# Redesigning a minibinder for a bacterial ArsR family transcriptional regulator

The target, an ArsR family transcriptional regulator: MLEGVLGNINKERVLVYLIARGDGYPREIAAFFNAPLTPIQKQAENLESAGVLYSRFVGRSRVYALNPRCVYINELTALINRILEFYPEDIYDALMNNRRRPRKPEKPLKLTRANG

The starting binder: QSKKEKVLELARRLAKDPGNTEAIKEFFRFIADNEGDPEIVRIASELLAELTEKMSPEEARALLDAIIFLFTD

Backbone model:
């Protein structure tokens, strides 16, 4: 089934994005891959139900991240990194060198949006 | 036979035949059953990292799907 294959790619897209960026919300992930929002959101929800991801609210948005309590999270990360080695170079570079990384949780970027 | 020796045995089976779905399932079931033992989790992580260096992307995707399927309903 073609949709089954496309569903698998969206699951991979969520995982790849979150491993590379640390966290993200579905709209952000969908925009990066130029993918429809609804399938991306569905895969993030499924992965949270499976214990692979967890979510939290940042303002009004639900943000997903890898669940550190997932017993196989390190193994899953290794597999995703292997898959990433075969991504087109431009996509790989975009994932790893994102200009939006200043949003890291360790930096208290409260409500000031000086450099976004 | 200790849990450490058991995980090494399961790891050797997986290393010998990384495409063996039965070996994959036994390995990850054992990790899940022993999630409170950080040495077991560390050994599994190190082994899988070594195995993934040799995997094709198709093999890695298949293994990824199998792992998630075990924990996704």

All structures and effects described here came from computational prediction, and none was confirmed by experiment.

## Design 1: E35N/I68E/F71L/T72S

Predicted affinity fell sharply with E35N/I68E/F71L/T72S, and the binder could no longer be placed reliably. In the starting binder, Glu35 had touched the target's Val71, while Phe71 and Thr72 on helix 4 met the target's Tyr72 and Ala50. Ile68 had rested against the target's Lys11, Leu47 and Leu76. A charge beside those two leucines was a plausible liability, though the four mutations could not be separated.

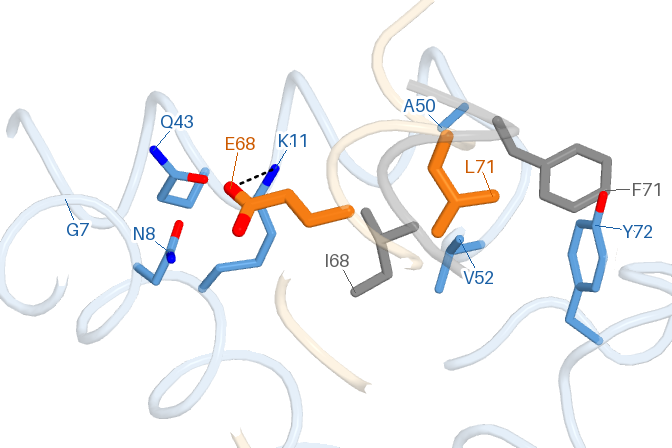
I68E and F71L near the target's Lys11, Ala50 and Tyr72, with old side chains in gray, new ones in orange and target residues in blue. Here and below, any dashes link polar atoms that lie close in one sampled model; the text counts only contacts that most of the models share.

## Design 2: I31M/L48E/L64W

I31M/L48E/L64W was predicted to be severely damaging and gave no dependable pose. The binder's Ile31 had made no consistent contact, but Leu48 had lain against the target's Glu75, where another acid might be repelled. Leu64 had nestled among the target's Leu15, Leu76 and Ile80, a space that tryptophan may have overfilled.

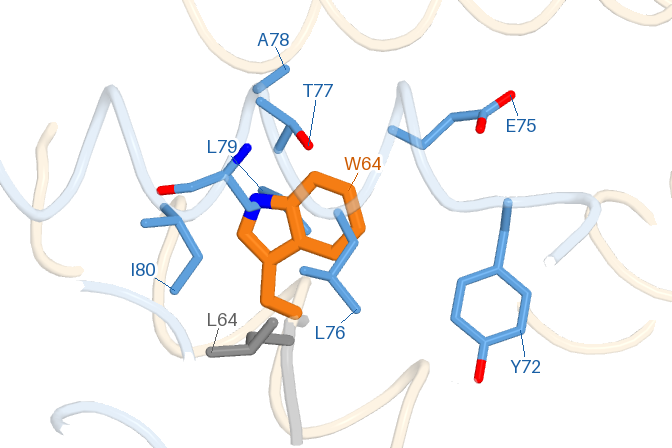
L64W laid onto the earlier pose, near the target's Leu76, Leu79 and Ile80.

## Design 3: M55G/R61M/I68W

M55G/R61M/I68W also brought a steep drop in predicted affinity, leaving the binding mode uncertain. Methionine could not reproduce the salt bridge from the binder's Arg61 to the target's Glu12, and tryptophan may have been too bulky for Ile68's site. Glycine might also have loosened the loop where Met55 had shared a backbone hydrogen bond with the target's Arg82.

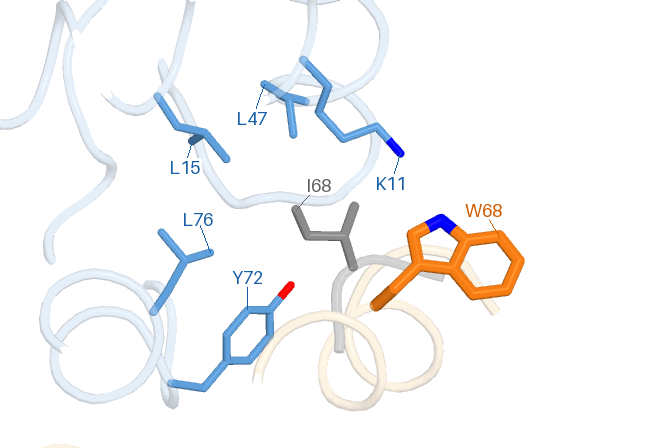
I68W laid onto the earlier pose, near the target's Lys11, Leu47 and Leu76.

## Design 4: F28A/T52E/L64V/F71W

With F28A/T52E/L64V/F71W, predicted affinity plunged and no convincing complex emerged. The group removed the binder's Phe28 ring from beside the target's Glu75, shortened Leu64 and enlarged Phe71. It also put a charge where Thr52 had met the target's Leu79 and Arg82. Lost hydrophobic packing may have contributed, but no mutation could be singled out.

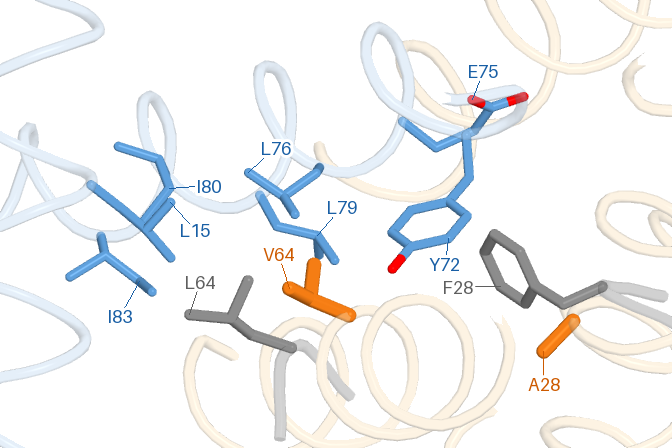
L64V and F28A laid onto the earlier pose, near the target's Leu15, Glu75 and Ile80.

## Design 5: I67T

On its own, I67T was predicted to be damaging. The binder's Ile67 had leaned on the target's Tyr72, whereas the smaller, more polar threonine held no lasting contact. Along the same helix, Leu64 traded the target's Leu15 for Ile83, and Ile68 lost the target's Leu47. Position 67 seemed to need a larger nonpolar side chain to keep helix 4 seated.

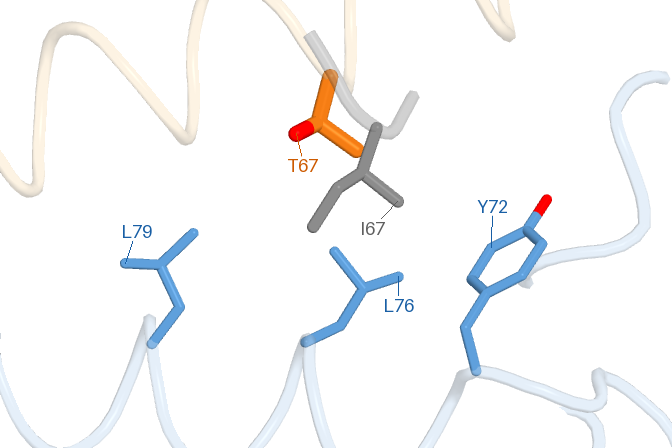
I67T beside the target's Tyr72, Leu76 and Leu79.

## Design 6: I31F/I67L/F71W

I31F/I67L/F71W was predicted to be tolerated, with no clear gain. The binder's new Phe31 reached the target's Val71, Tyr72 and Glu75. Trp71 spread across the target's Leu15, Leu47, Ala50, Val52 and Leu76, and both touched and hydrogen bonded to Tyr72. However, Leu67 slipped off that tyrosine, and Leu64 and Ile68 lost the target's Leu15 and Leu47, respectively. The large rings may have displaced about as much useful packing as they added, and the starting binder remained the working design.

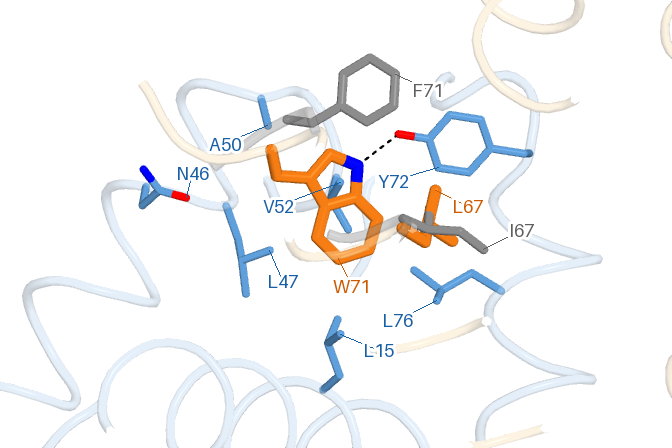
F71W and I67L near the target's Leu47, Ala50 and Tyr72, with the old binder laid onto the new pose.

## Design 7: E53G

Predicted affinity held steady with E53G. The binder's Glu53, on helix 3, had only grazed the target's Arg82, and glycine did the same. The acid apparently contributed little despite the opposite charge nearby. The mutation was not kept.

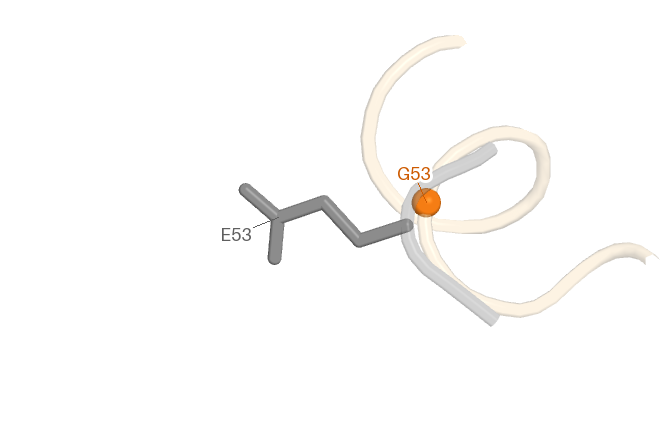
E53G, with no target residue close enough to be drawn.

## Design 8: T52V/P57L/L70I/F71A

T52V/P57L/L70I/F71A raised predicted affinity and became the working design. The binder's Val52 retained threonine's packing against the target's Leu79 and Arg82, with a methyl replacing the hydroxyl. Early in helix 4, Leu57 covered the target's Ile83 as well as Phe86, where proline had reached only Phe86, although Arg61 lost touch with Ile83.

At the helix's other end, Ile70 just brushed the target's Tyr72, and Ala71 gave up phenylalanine's packing there for faint contact with the target's Ala50 and Val52. Better nonpolar coverage by residues 52 and 57 could explain the gain, but neither was tested alone.

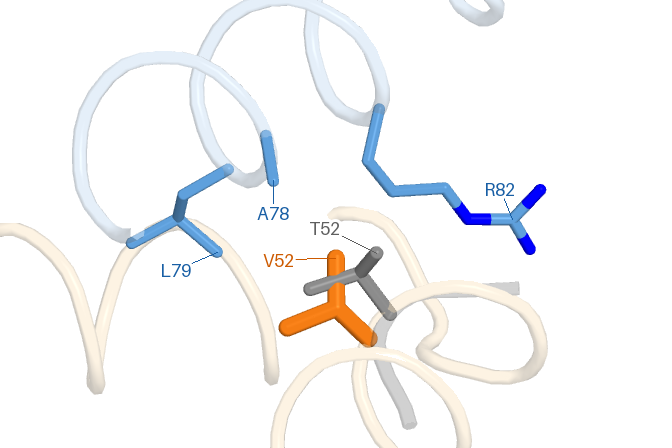
T52V against the target's Ala78, Leu79 and Arg82.

## Design 9: L48F

L48F was predicted to be strongly advantageous and was carried forward. On the binder's helix 3, leucine had met only the target's Glu75, while phenylalanine extended to Leu79 as well. These residues sat one helical turn apart, and the broad ring probably covered both the glutamate's carbon chain and the leucine's nonpolar surface.

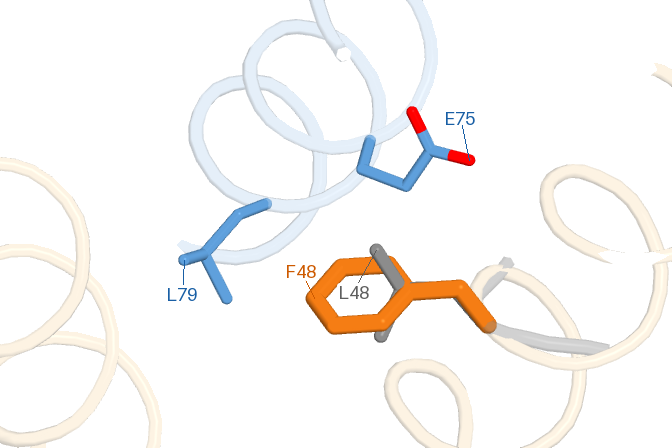
L48F beside the target's Glu75 and Leu79, with the old binder laid onto the new pose.

## Design 10: F48N

Predicted affinity fell a long way with F48N. Asparagine still touched the target's Glu75 but no longer reached Leu79, and a backbone hydrogen bond between the binder's Ser45 and that glutamate disappeared. Like leucine before it, asparagine missed Leu79, supporting the idea that the ring's reach mattered. Phe48 stayed.

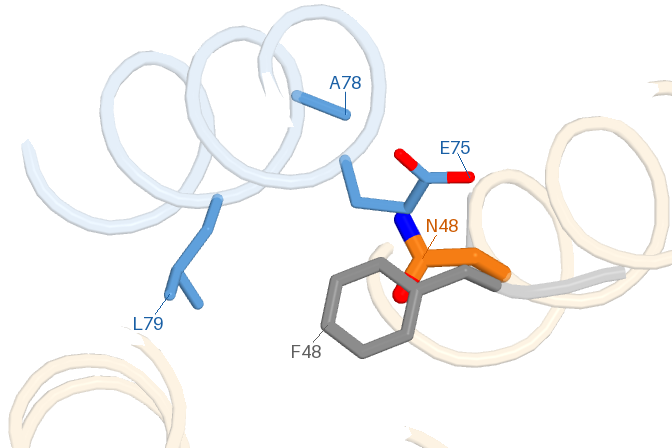
F48N near the target's Glu75, Ala78 and Leu79.

## Design 11: I31L

I31L left predicted affinity essentially unchanged. In the working design, Ile31 on helix 2 had come to rest on the target's Val71 and Glu75, and leucine exchanged Glu75 for Tyr72. Elsewhere, the binder's Ser45 and Arg61 picked up the target's Asn74 and Ile83, respectively, while Leu64 lost the target's Glu12. Either nonpolar shape seemed to fit, and Ile31 was retained.

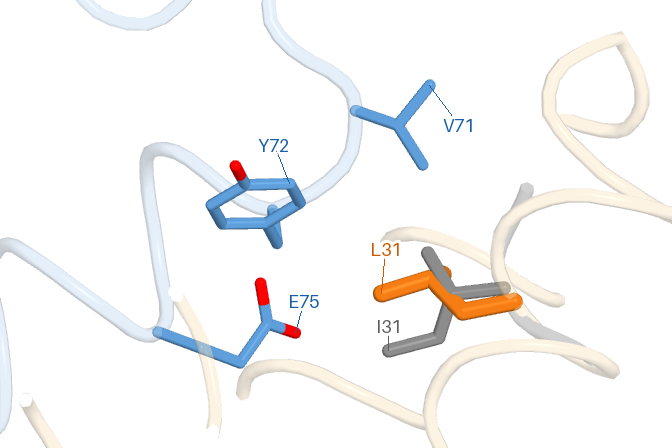
I31L beside the target's Val71, Tyr72 and Glu75.

## Design 12: A60F

A60F was predicted to be highly damaging. The binder's Ala60 had touched only the target's Ile83, and phenylalanine added Leu79, Arg82 and Phe86. Yet the backbone hydrogen bond between the binder's Met55 and the target's Arg82 was lost. The ring may have wedged apart surfaces that alanine allowed to sit close together.

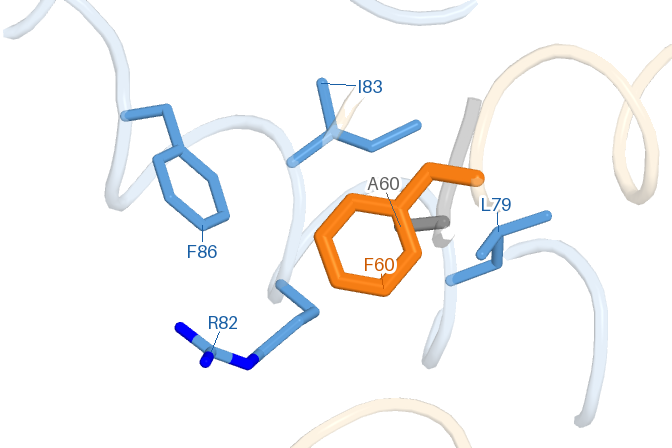
A60F among the target's Leu79, Arg82, Ile83 and Phe86.

## Design 13: E53W/L63N/I67L

Predicted affinity rose with E53W/L63N/I67L, making this the working design. The binder's Trp53 shared a backbone hydrogen bond with the target's Arg82, and Asn63 preserved leucine's contact with the target's Leu79. Leu67 touched the target's Tyr72, Glu75 and Leu76, where isoleucine had reached only Tyr72.

The binder's Phe28 also gained a backbone hydrogen bond with that tyrosine, Ile31 settled against it, and Val41 met the target's Val71, though Leu64 lost Leu79. A snugger fit around the tyrosine was a possible explanation. I67L had made no such contacts in design 6, so its effect probably depended on the surrounding residues.

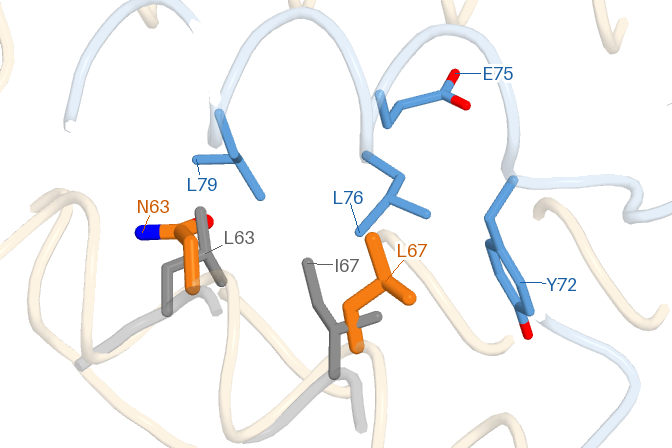
I67L and L63N near the target's Tyr72, Glu75, Leu76 and Leu79.

## Design 14: F28N/L57M/R61T

F28N/L57M/R61T lowered predicted affinity substantially. The binder's Met57 kept leucine's contacts with the target's Ile83 and Phe86. Asn28, however, lost phenylalanine's hold on the target's Tyr72 and Glu75, while Thr61 gave up the salt bridge to Glu12 and scarcely reached Ile83. The binder's Ile31 and Ser45 also let go of the target's Val71 and Asn74. Losing the ring, the arginine or both was the likeliest cause.

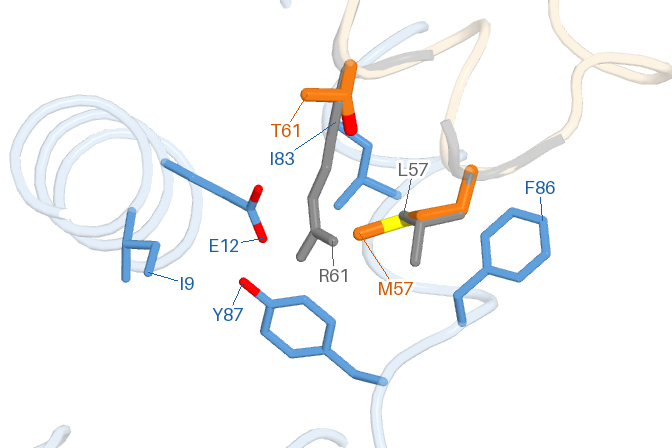
L57M and R61T near the target's Glu12, Ile83 and Phe86.

## Design 15: W53K

W53K was predicted to be tolerated, without improving on the working design. Lysine lost the backbone hydrogen bond with the target's Arg82 and only skimmed that residue. Together with E53G, this suggested that the side chain at binder position 53 mattered little, and that tryptophan had not driven design 13's gain. Trp53 was left in place.

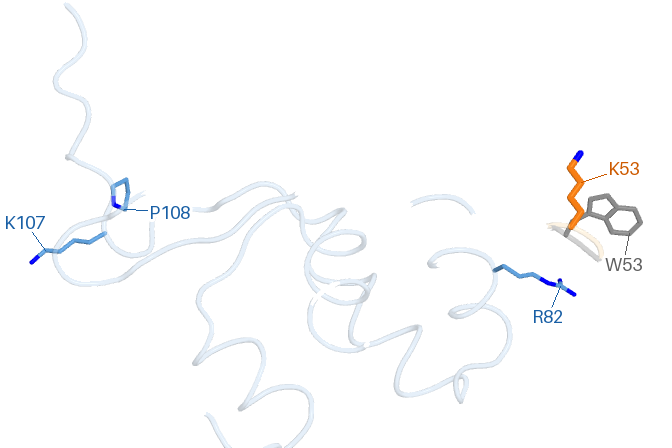
W53K near the target's Arg82, Lys107 and Pro108.

## Design 16: F28W/F48Y/S56Q

F28W/F48Y/S56Q caused a large fall in predicted affinity, with no trustworthy pose. The binder's Ser56, in a loop, had made only glancing contact with the target's Phe86. Phe28 and Phe48 had both pressed against the target's Glu75, so a larger ring or an added hydroxyl may have crowded that area. Without a reliable structure, this remained conjecture.

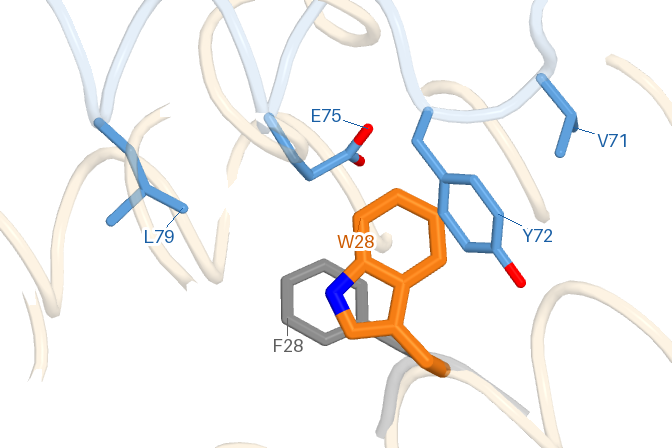
F28W laid onto the earlier pose, near the target's Val71, Tyr72 and Glu75.

## What the predictions favor

Design 13 was the best overall, combining T52V/P57L/L70I/F71A, L48F and E53W/L63N/I67L. It had a confidently modelled interface and far higher predicted affinity than the starting binder.

Its sequence: QSKKEKVLELARRLAKDPGNTEAIKEFFRFIADNEGDPEIVRIASELFAELVWKMSLEEARANLDALIFIATD

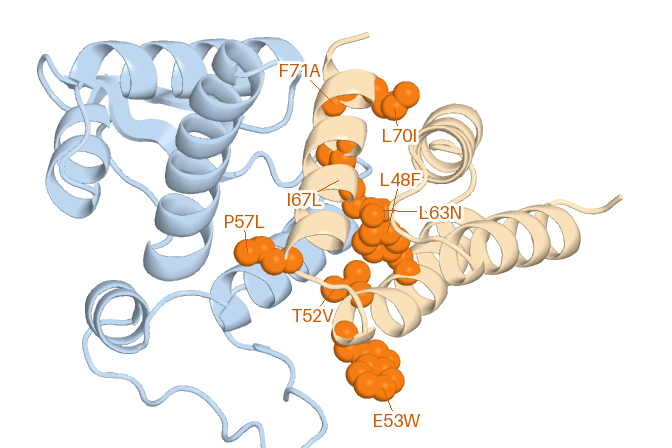
The final complex, with the target in pale blue, the binder in pale orange and side chains that differ from the start as orange spheres.

The predictions favored close nonpolar packing along the target's surface from Val71 to Phe86. The clearest preference was for phenylalanine at binder position 48, spanning the target's Glu75 and Leu79. Single mutations also supported a small residue at 60, facing the target's Ile83, and a sizable aliphatic one at 67, beside Tyr72. Isoleucine and leucine served equally at 31, and position 53 was permissive.

Evidence from grouped mutations was less direct. It favored keeping the binder's Phe28 by the target's Tyr72, Val52 on Leu79 and Leu57 on Ile83 and Phe86. It also favored the medium-sized Leu64 and Ile68 against the target's Leu15 and Leu47, and Arg61 paired with Glu12. The final model added polar links from the binder's Asp65 to the target's Asn8 and Lys11, and from Ser45 to Glu75, though neither position was varied.

The predictions argued against small polar residues at binder positions 48 and 67 and a bulky ring at 60. More tentatively, they disfavored acids at 48, 52 and 68 and tryptophan at 28, 64 and 68. Extra bulk appeared worthwhile only where it covered more of the target without disturbing the contacts around it.